Student: The target is a guanylate kinase from unclassified Candidatus Gracilibacteria: MNKTIFILSGPAGVGKTTIWHKIEHRVPHIAKIITTTSRDIRPGEINGVDYHFLSRADFEAKITAGDFIEYATVHTNLYGSTFSELDRILSENKNPLYIIEPQGMVYIKPVLEEEGYQVKTIFLLPPSIDELKKRLSARGTETPEQYAIRLNTALQELEQKNFYDIQVLNDDLETAQNHLIKIFSDHV

The starting design is a 67-residue minibinder: MNLYIGPKIMIKLARKRLKDIKGNKPLYKEFKKYFKLYKKAVKAKDPKALEYNEKLFEIYAEWEKLQ

Folding the sequences together gives this model.
């Protein structure tokens, strides 16, 4: 395994997915990991693009076989990422990108390293705590209690920044984009 | 947090980490206890497997600080 796996994290509200969507066409050697799910495909979704869709029985069989790196239940459906998906991307001579919350990185990095993968971790920082608070409150139909829980979670996630190889300040969106593109180019 | 680590991979990692901790008897004993609980919970499909997994990572992180 000669290509680096990138893990991109940051607190809820920092804009991890937004920044990826803005730069993905500029880094064609990077492929985001496609999540596997047990839920049914919906109209307009494409298997192998939006998700890898499996029956629940097939998903559970893959858990037993040891193919899942991690998985979770969301409502009644299973979601997870597989070593087979990592290996598919690597076989295409691309670098896999794992976008995940900071606590997930803590668990996943040592698992990947134990299996012999090279891993580079990137933490996306908000410009300030006040800016993070603004972003967390912007689309709220949330109660004050729900907001407080989300804010506390995000602050705890920020405390994990020093466990990452690289921190990227999301102060100026174009500057952050260029920084990520350089990282993805330099650590192939 | 609802995130499960793949059980086979987690067991493999935990075995290796138990060997790393071996020289610190209190942490080794605690890690071994939770590793047993984790394996039992995984076999039983008990959601406490999440709690035990978290504890295993916490014990190892404490050991790492002492290195």
């Amino acid at each position: 395994m000669n290509k680096t796996i990138f893990i991109l994290s940051g607190p809820a509200g920092v804009g991890k997915t937004t920044i990826w969507h803005k730069i993905e066409h500029r880094v064609p050697h990077i492929a985001k990991i496609i999540t596997t799910t047990s839920r049914d495909i919906r109209p307009g979704e494409i298997n192998g693009v939006d998700y890898h869709f499996l029956s629940r029985a097939d998903f559970e069989a893959k858990i037993t076989a040891g193919d899942f790196i991690e998985y979770a239940t969301v409502h009644t459906n299973l979601y997870g990422s597989t070593f087979s998906e990592l290996d598919r991307i690597l076989s295409e001579n691309k670098n896999p990108l794992y976008i995940i919350e900071p606590q997930g990185m803590v668990y996943i990095k040592p698992v990947l390293e134990e299996e012999g993968y090279q891993v580079k971790t990137i933490f996306l920082l908000p410009p300030s705590i006040d800016e993070l608070k603004k972003r967390l409150s912007a689309r709220g139909t949330e109660t004050p209690e729900q907001y407080a829980i989300r804010l506390n979670t995000a602050l705890q996630e920020l405390e994990q920044k020093n466990f990452y190889d690289i921190q990227v300040l999301n102060d100026d969106l174009e500057t952050a984009q260029n920084h990520l593109i350089k990282i993805f180019s330099d650590h192939v | 947090m609802n995130l499960y680590i793949g059980p086979k991979i987690m067991i493999k990692l935990a075995r290796k980490r138990l060997k790393d901790i071996k020289g610190n008897k209190p942490l080794y004993k605690e890690f071994k206890k939770y590793f047993k609980l984790y394996k039992k919970a995984v076999k039983a499909k008990d959601p406490k497997a999440l709690e035990y997994n978290e504890k295993l990572f916490e014990i190892y992180a404490e050991w790492e600080k002492l290195q």

Where do they meet?

Tutor: The binder's opening loop runs along the target's strand at I69 to T73, near loop residues G66 and F68. That loop and the binder's first and third helices also meet a helical surface including target residues F83, Y107, P110, V111, E114 and E115. All the structures and binding outcomes here are computed, not measured.

Student: Take L13T+F57W. In the binder's first helix, L13 rests against target E114; in its third, F57 lies against target Y107. In a word or two, what is the predicted effect on binding?

Tutor: Steep decline. The variant has no reliable placement on the target. Threonine is smaller and less suited to a helix, and tryptophan may crowd Y107, but either swap could be responsible.

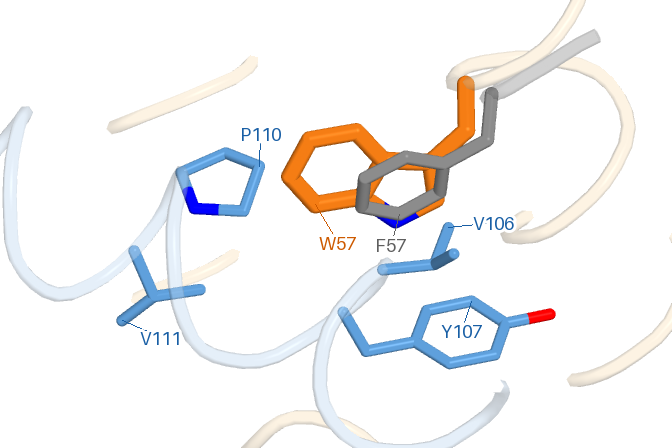
F57W near target V106, Y107, P110 and V111, with the old side chain gray, the new one orange and target residues blue. Dashes in these pictures mark polar contacts in a single prediction; the text goes by what most predictions agree on, which may be fewer bonds.

Student: In the binder's loop, L3 touches target E70 and I5 touches Y107. Give me a call on L3E+I5L: keep, cut, or indifferent?

Tutor: Cut; predicted binding is far worse, with no convincing complex. A glutamate beside E70 could be repelled, though the changed shape at position 5 may also matter.

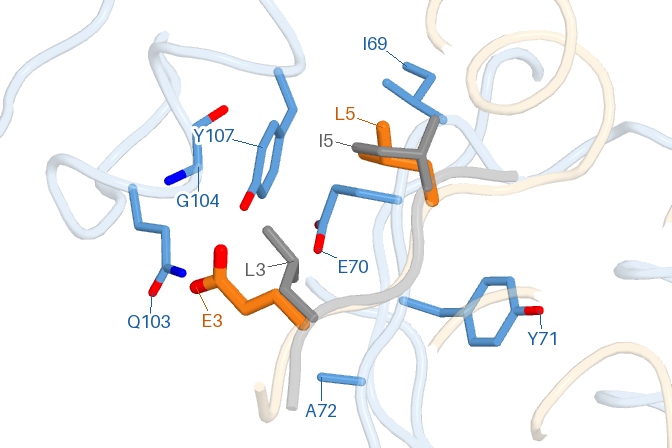
L3E+I5L near target I69 to A72, Q103, G104 and Y107.

Student: Binder Y4 lies against target Y71, their backbones hydrogen-bonded, while E54 in the third helix grazes Y107. Is Y4M+E54K predicted to bind more strongly or more weakly than the baseline, our best design so far?

Tutor: More strongly, so it becomes the baseline. M4 preserves both the packing and the backbone bond, and K54 still only grazes Y107. The contacts don't explain the gain. Trading a negative charge for a positive one might suit this glutamate-bearing site, but neither swap is isolated.

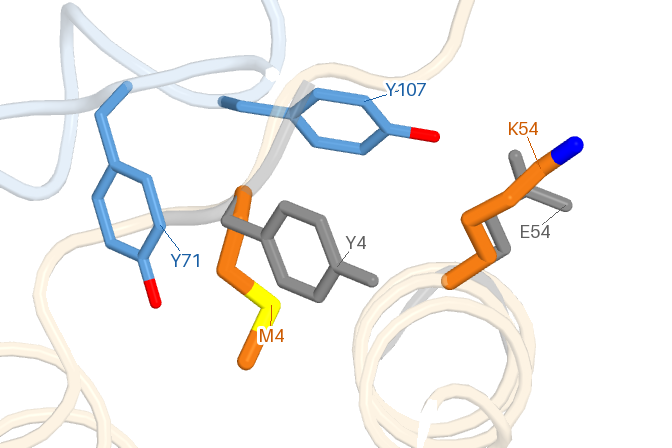
Y4M+E54K beside target Y71 and Y107.

Student: Binder L3 now nestles against target E70, Y107 and I108. Is L3Y expected to gain, lose or retain binding?

Tutor: Likely to lose binding. Y3 touches E70, A72 and G104 and hydrogen-bonds to the G104 backbone, but gives up Y107 and I108. Binder L13 also leaves E114. The rigid ring may fit poorly enough to outweigh a new hydrogen bond.

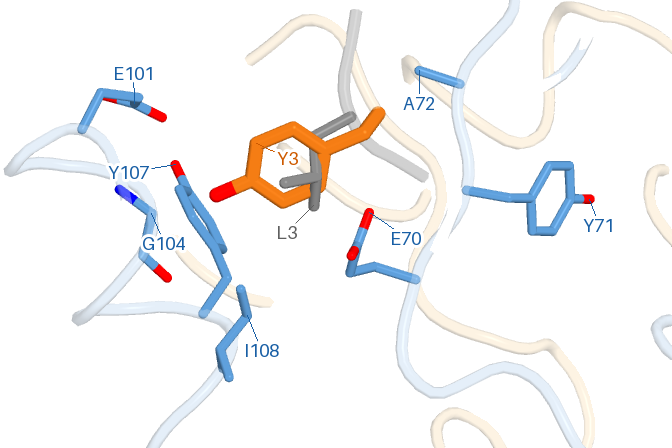
L3Y among target E70, A72, G104, Y107 and I108.

Student: L13G removes the binder side chain resting on target E114. What is the predicted consequence, briefly?

Tutor: Severe decline. No dependable bound arrangement emerges. Glycine supplies no hydrophobic bulk and tends to loosen helices, so leucine probably supports the interface, the helix or both. That could also account for the L13T+F57W result.

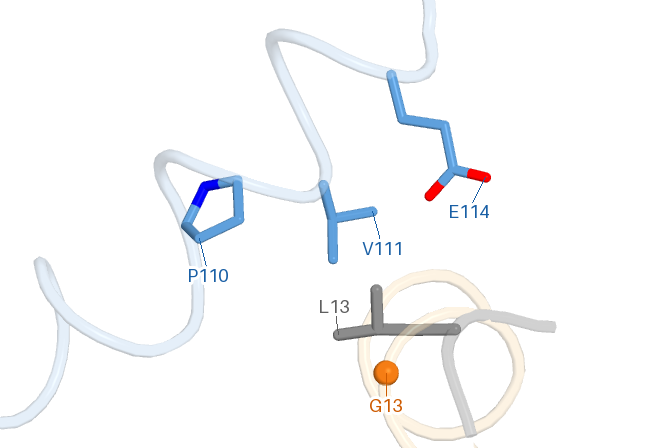
L13G near target P110, V111 and E114.

Student: The binder's loop residue N2 brushes target Y71 and A72, and R17 in the first helix brushes P110. What is your call on N2Q+R17N?

Tutor: Cut; predicted binding falls sharply, and the binder's placement becomes uncertain. Such faint contacts don't explain it. Asparagine removes a positive charge and favors helices less than arginine, but N2Q could contribute too.

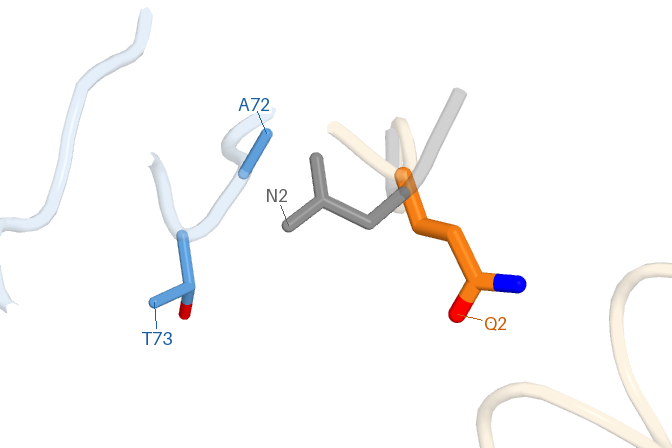
N2Q beside target A72 and T73.

Student: L3I reshapes the binder side chain touching target E70, Y107 and I108. Is that a stronger or weaker binder in the prediction?

Tutor: Neither; it is about equivalent, and the baseline stays. I3 packs only against E70. Losing Y107 and I108 therefore seems affordable, and probably isn't the whole explanation for L3Y.

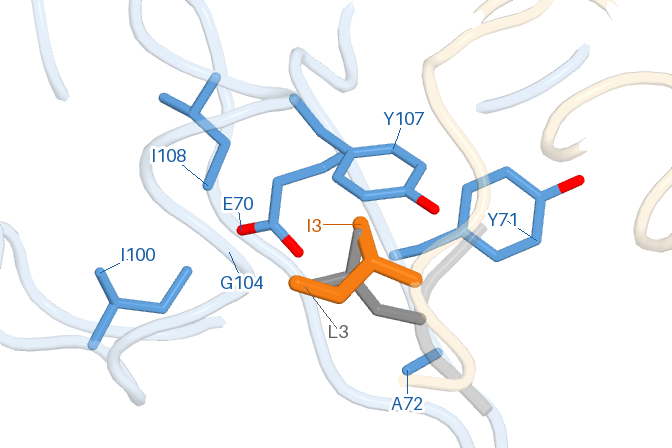
L3I among target E70, A72, G104, Y107 and I108.

Student: R17M alone replaces the binder arginine that skims target P110. Should I expect binding to rise, fall or hold?

Tutor: Expect a large fall, with no trustworthy docked structure. Methionine suits helices, so helix preference cannot explain both replacements of R17. Both remove its charge, which may complement the acidic target or stabilize the binder's fold. The contacts leave that open.

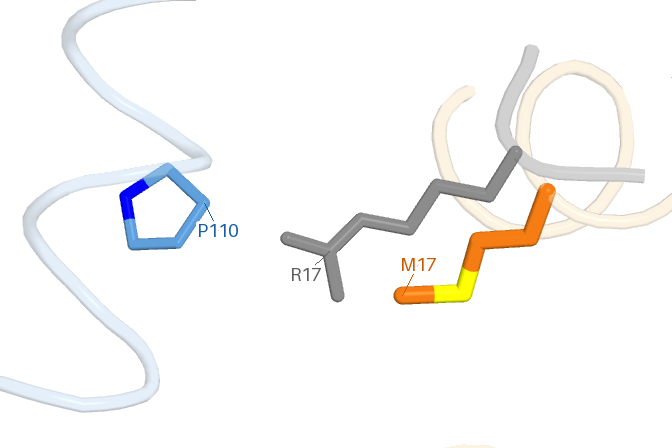
R17M near target P110.

Student: L3M+G6N changes two binder loop residues. L3 touches target E70, Y107 and I108, and G6 shares a backbone hydrogen bond with I69. A verdict on the predicted effect?

Tutor: Improvement, and both swaps enter the baseline. M3 keeps leucine's partners. N6 retains the backbone bond, packs against I69 and adds hydrogen bonds to the backbones of G66 and F68. Meanwhile, binder P7, K8 and L13 lose packing with I63, G66 and E114, respectively. Methionine's flexibility or asparagine's extra bonds could help; this variant cannot separate them.

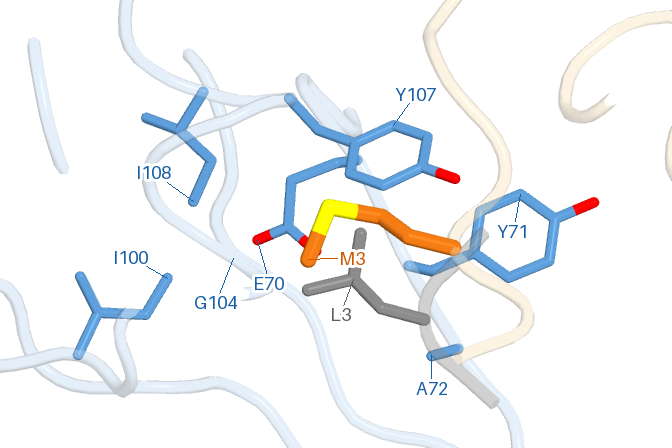
L3M among target E70, A72, G104, Y107 and I108.

Student: N53, in the binder's third helix, makes only glancing contact with target Y107. Keep N53Q, cut it, or indifferent?

Tutor: Keep; predicted binding improves, making this the baseline. Q53 hardly touches Y107 either, so contacts offer no explanation. Glutamine favors helices more than asparagine and may steady the one carrying F57.

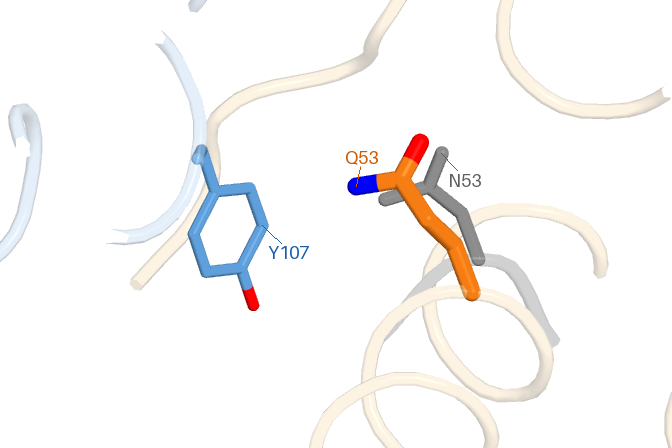
N53Q beside target Y107.

Student: M3A shortens the binder side chain lying against target E70, Y107 and I108. Is the modelled binding stronger or weaker?

Tutor: About the same, so M3 stays. A3 merely brushes E70, Y71 and A72. Position 3 apparently needs little bulk, which suggests that tyrosine's trouble is excess size or awkward shape.

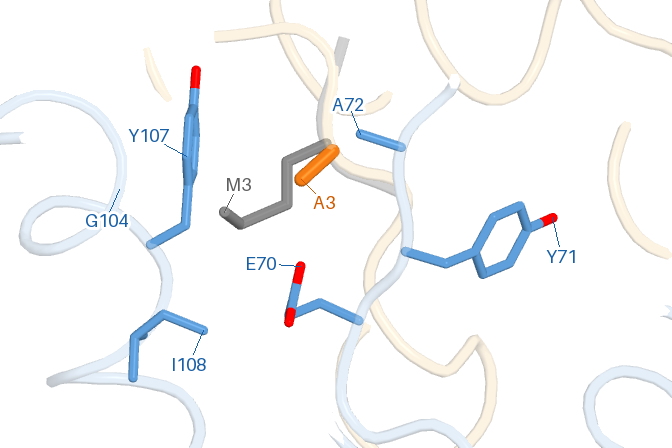
M3A near target E70, Y71, A72, Y107 and I108.

Student: Binder N6 hydrogen-bonds to the backbones of target G66, F68 and I69, and packs against I69. With N6G, is binding expected to grow, shrink or hold?

Tutor: Likely to hold, and N6 stays. Glycine keeps just the backbone bond to I69, while binder M3 gains packing with G104, P7 with I63 and K8 with G66. Those may compensate. Asparagine's extra bonds look dispensable, so we cannot simply credit them for the earlier gain.

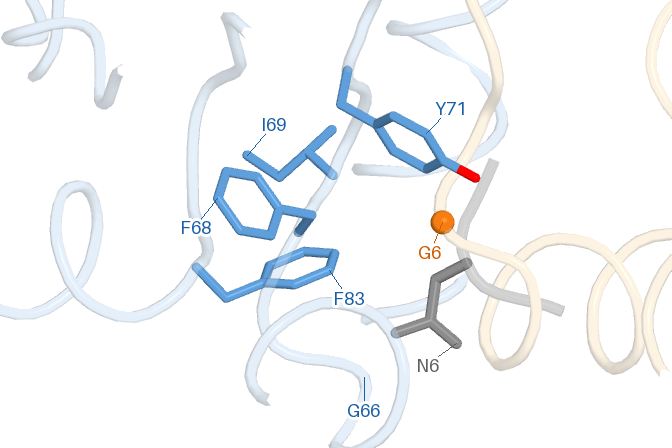
N6G near target G66, F68, I69, Y71 and F83.

Student: Binder L13 now rests on target P110, and K54 grazes Y107. What change in binding is predicted for L13I+K54M?

Tutor: Negligible; the baseline stands. I13 reaches P110, V111 and E114, while M54 stays marginal. Binder M3 gains G104, but N6 loses its packing with I69 and K12 its salt bridge to E115. Unless the swaps offset each other, another bulky hydrophobic residue serves at 13, and 54 needs no positive charge.

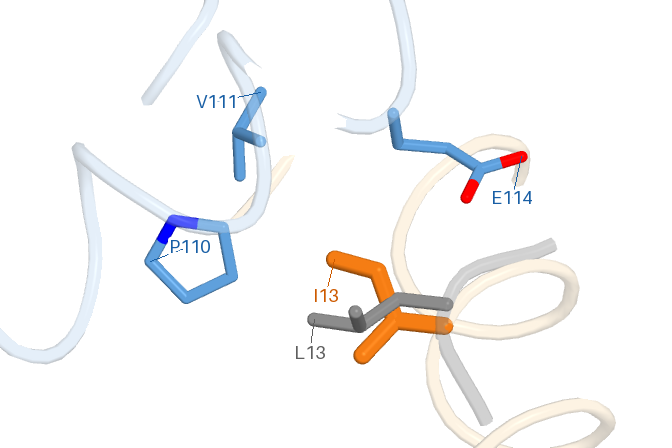
L13I beside target P110, V111 and E114.

Student: Binder M4 packs against target Y71 and pairs with its backbone; Q53 skims Y107. Your call on M4L+Q53Y?

Tutor: Cut; predicted binding worsens. L4 keeps the Y71 interactions, and Y53 packs against Y107. Binder K54 gains Y107, F57 gains P110 and N2 bonds to the T73 backbone, but I5 loses V111. The added ring may shift the binder unfavorably, though M4L could be responsible instead. More contacts need not mean a better fit.

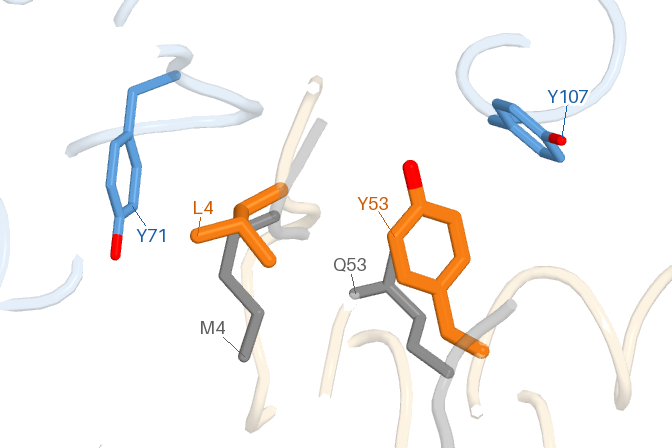
M4L+Q53Y beside target Y71 and Y107.

Student: In the binder's first helix, K12 lies against target E114 and forms a salt bridge with E115, while K16 now just brushes E114. Is K12G+K16F predicted to be the stronger or the weaker binder?

Tutor: The weaker, so neither swap is kept. G12 and F16 scarcely reach E114, and the salt bridge is gone. Since L13I+K54M tolerates losing that bridge, the likelier cost is reduced positive charge near the glutamates, or glycine loosening the helix.

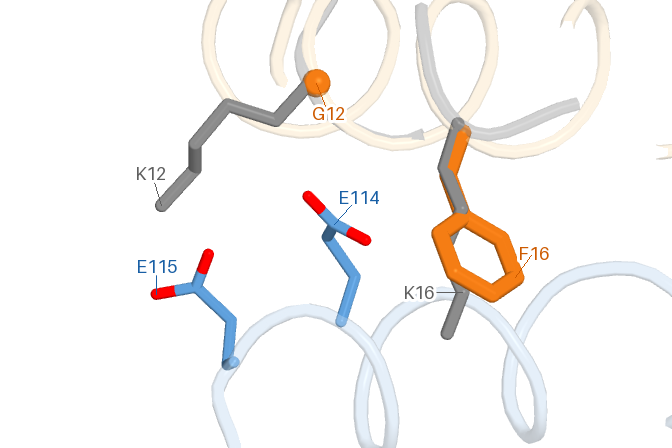
K12G+K16F near target E114 and E115.

Student: Which design comes out best overall?

Tutor: The one carrying L3M+Y4M+G6N+N53Q+E54K, predicted to bind far better than the start, with a confidently modelled interface: MNMMINPKIMIKLARKRLKDIKGNKPLYKEFKKYFKLYKKAVKAKDPKALEYQKKLFEIYAEWEKLQ

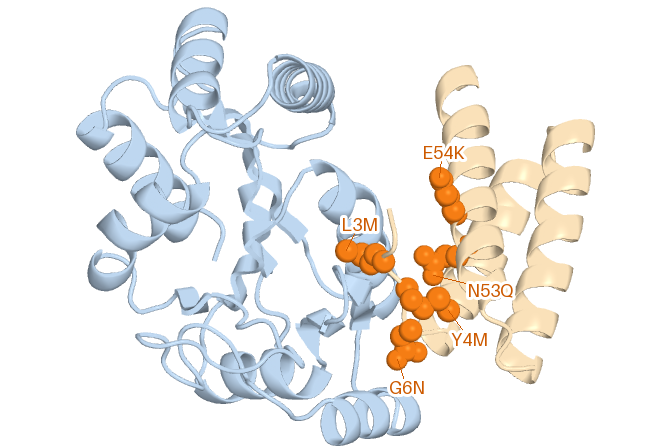
The final complex, with the target pale blue, the binder pale orange and side chains that differ from the start as orange spheres.

Student: What does this target want from a binder?

Tutor: The predictions favor a loop whose backbone at binder positions 4 and 6 pairs with target Y71 and I69. Hydrophobic side chains cover the helical surface: binder M1, M3, I5 and F57 meet Y107, I9 meets F83 and V111, and L13 meets P110. M1 and I9 are never varied, so their importance is inferred from contacts.

Position 3 accepts aliphatic residues from alanine to methionine, 6 takes asparagine or glycine, and 13 seems to need leucine-like bulk. The predictions also favor glutamine over asparagine at 53, arginine at 17 despite its faint contact, and probably lysines near target E114 and E115. Methionine at 4 and lysine at 54 are supported as a pair.

They argue against tyrosine at 3, glycine at 13 and replacing R17 with a neutral residue. Glutamate at 3, glycine at 12 and larger rings at 53 or 57 are also suspect, though each appears only alongside another swap.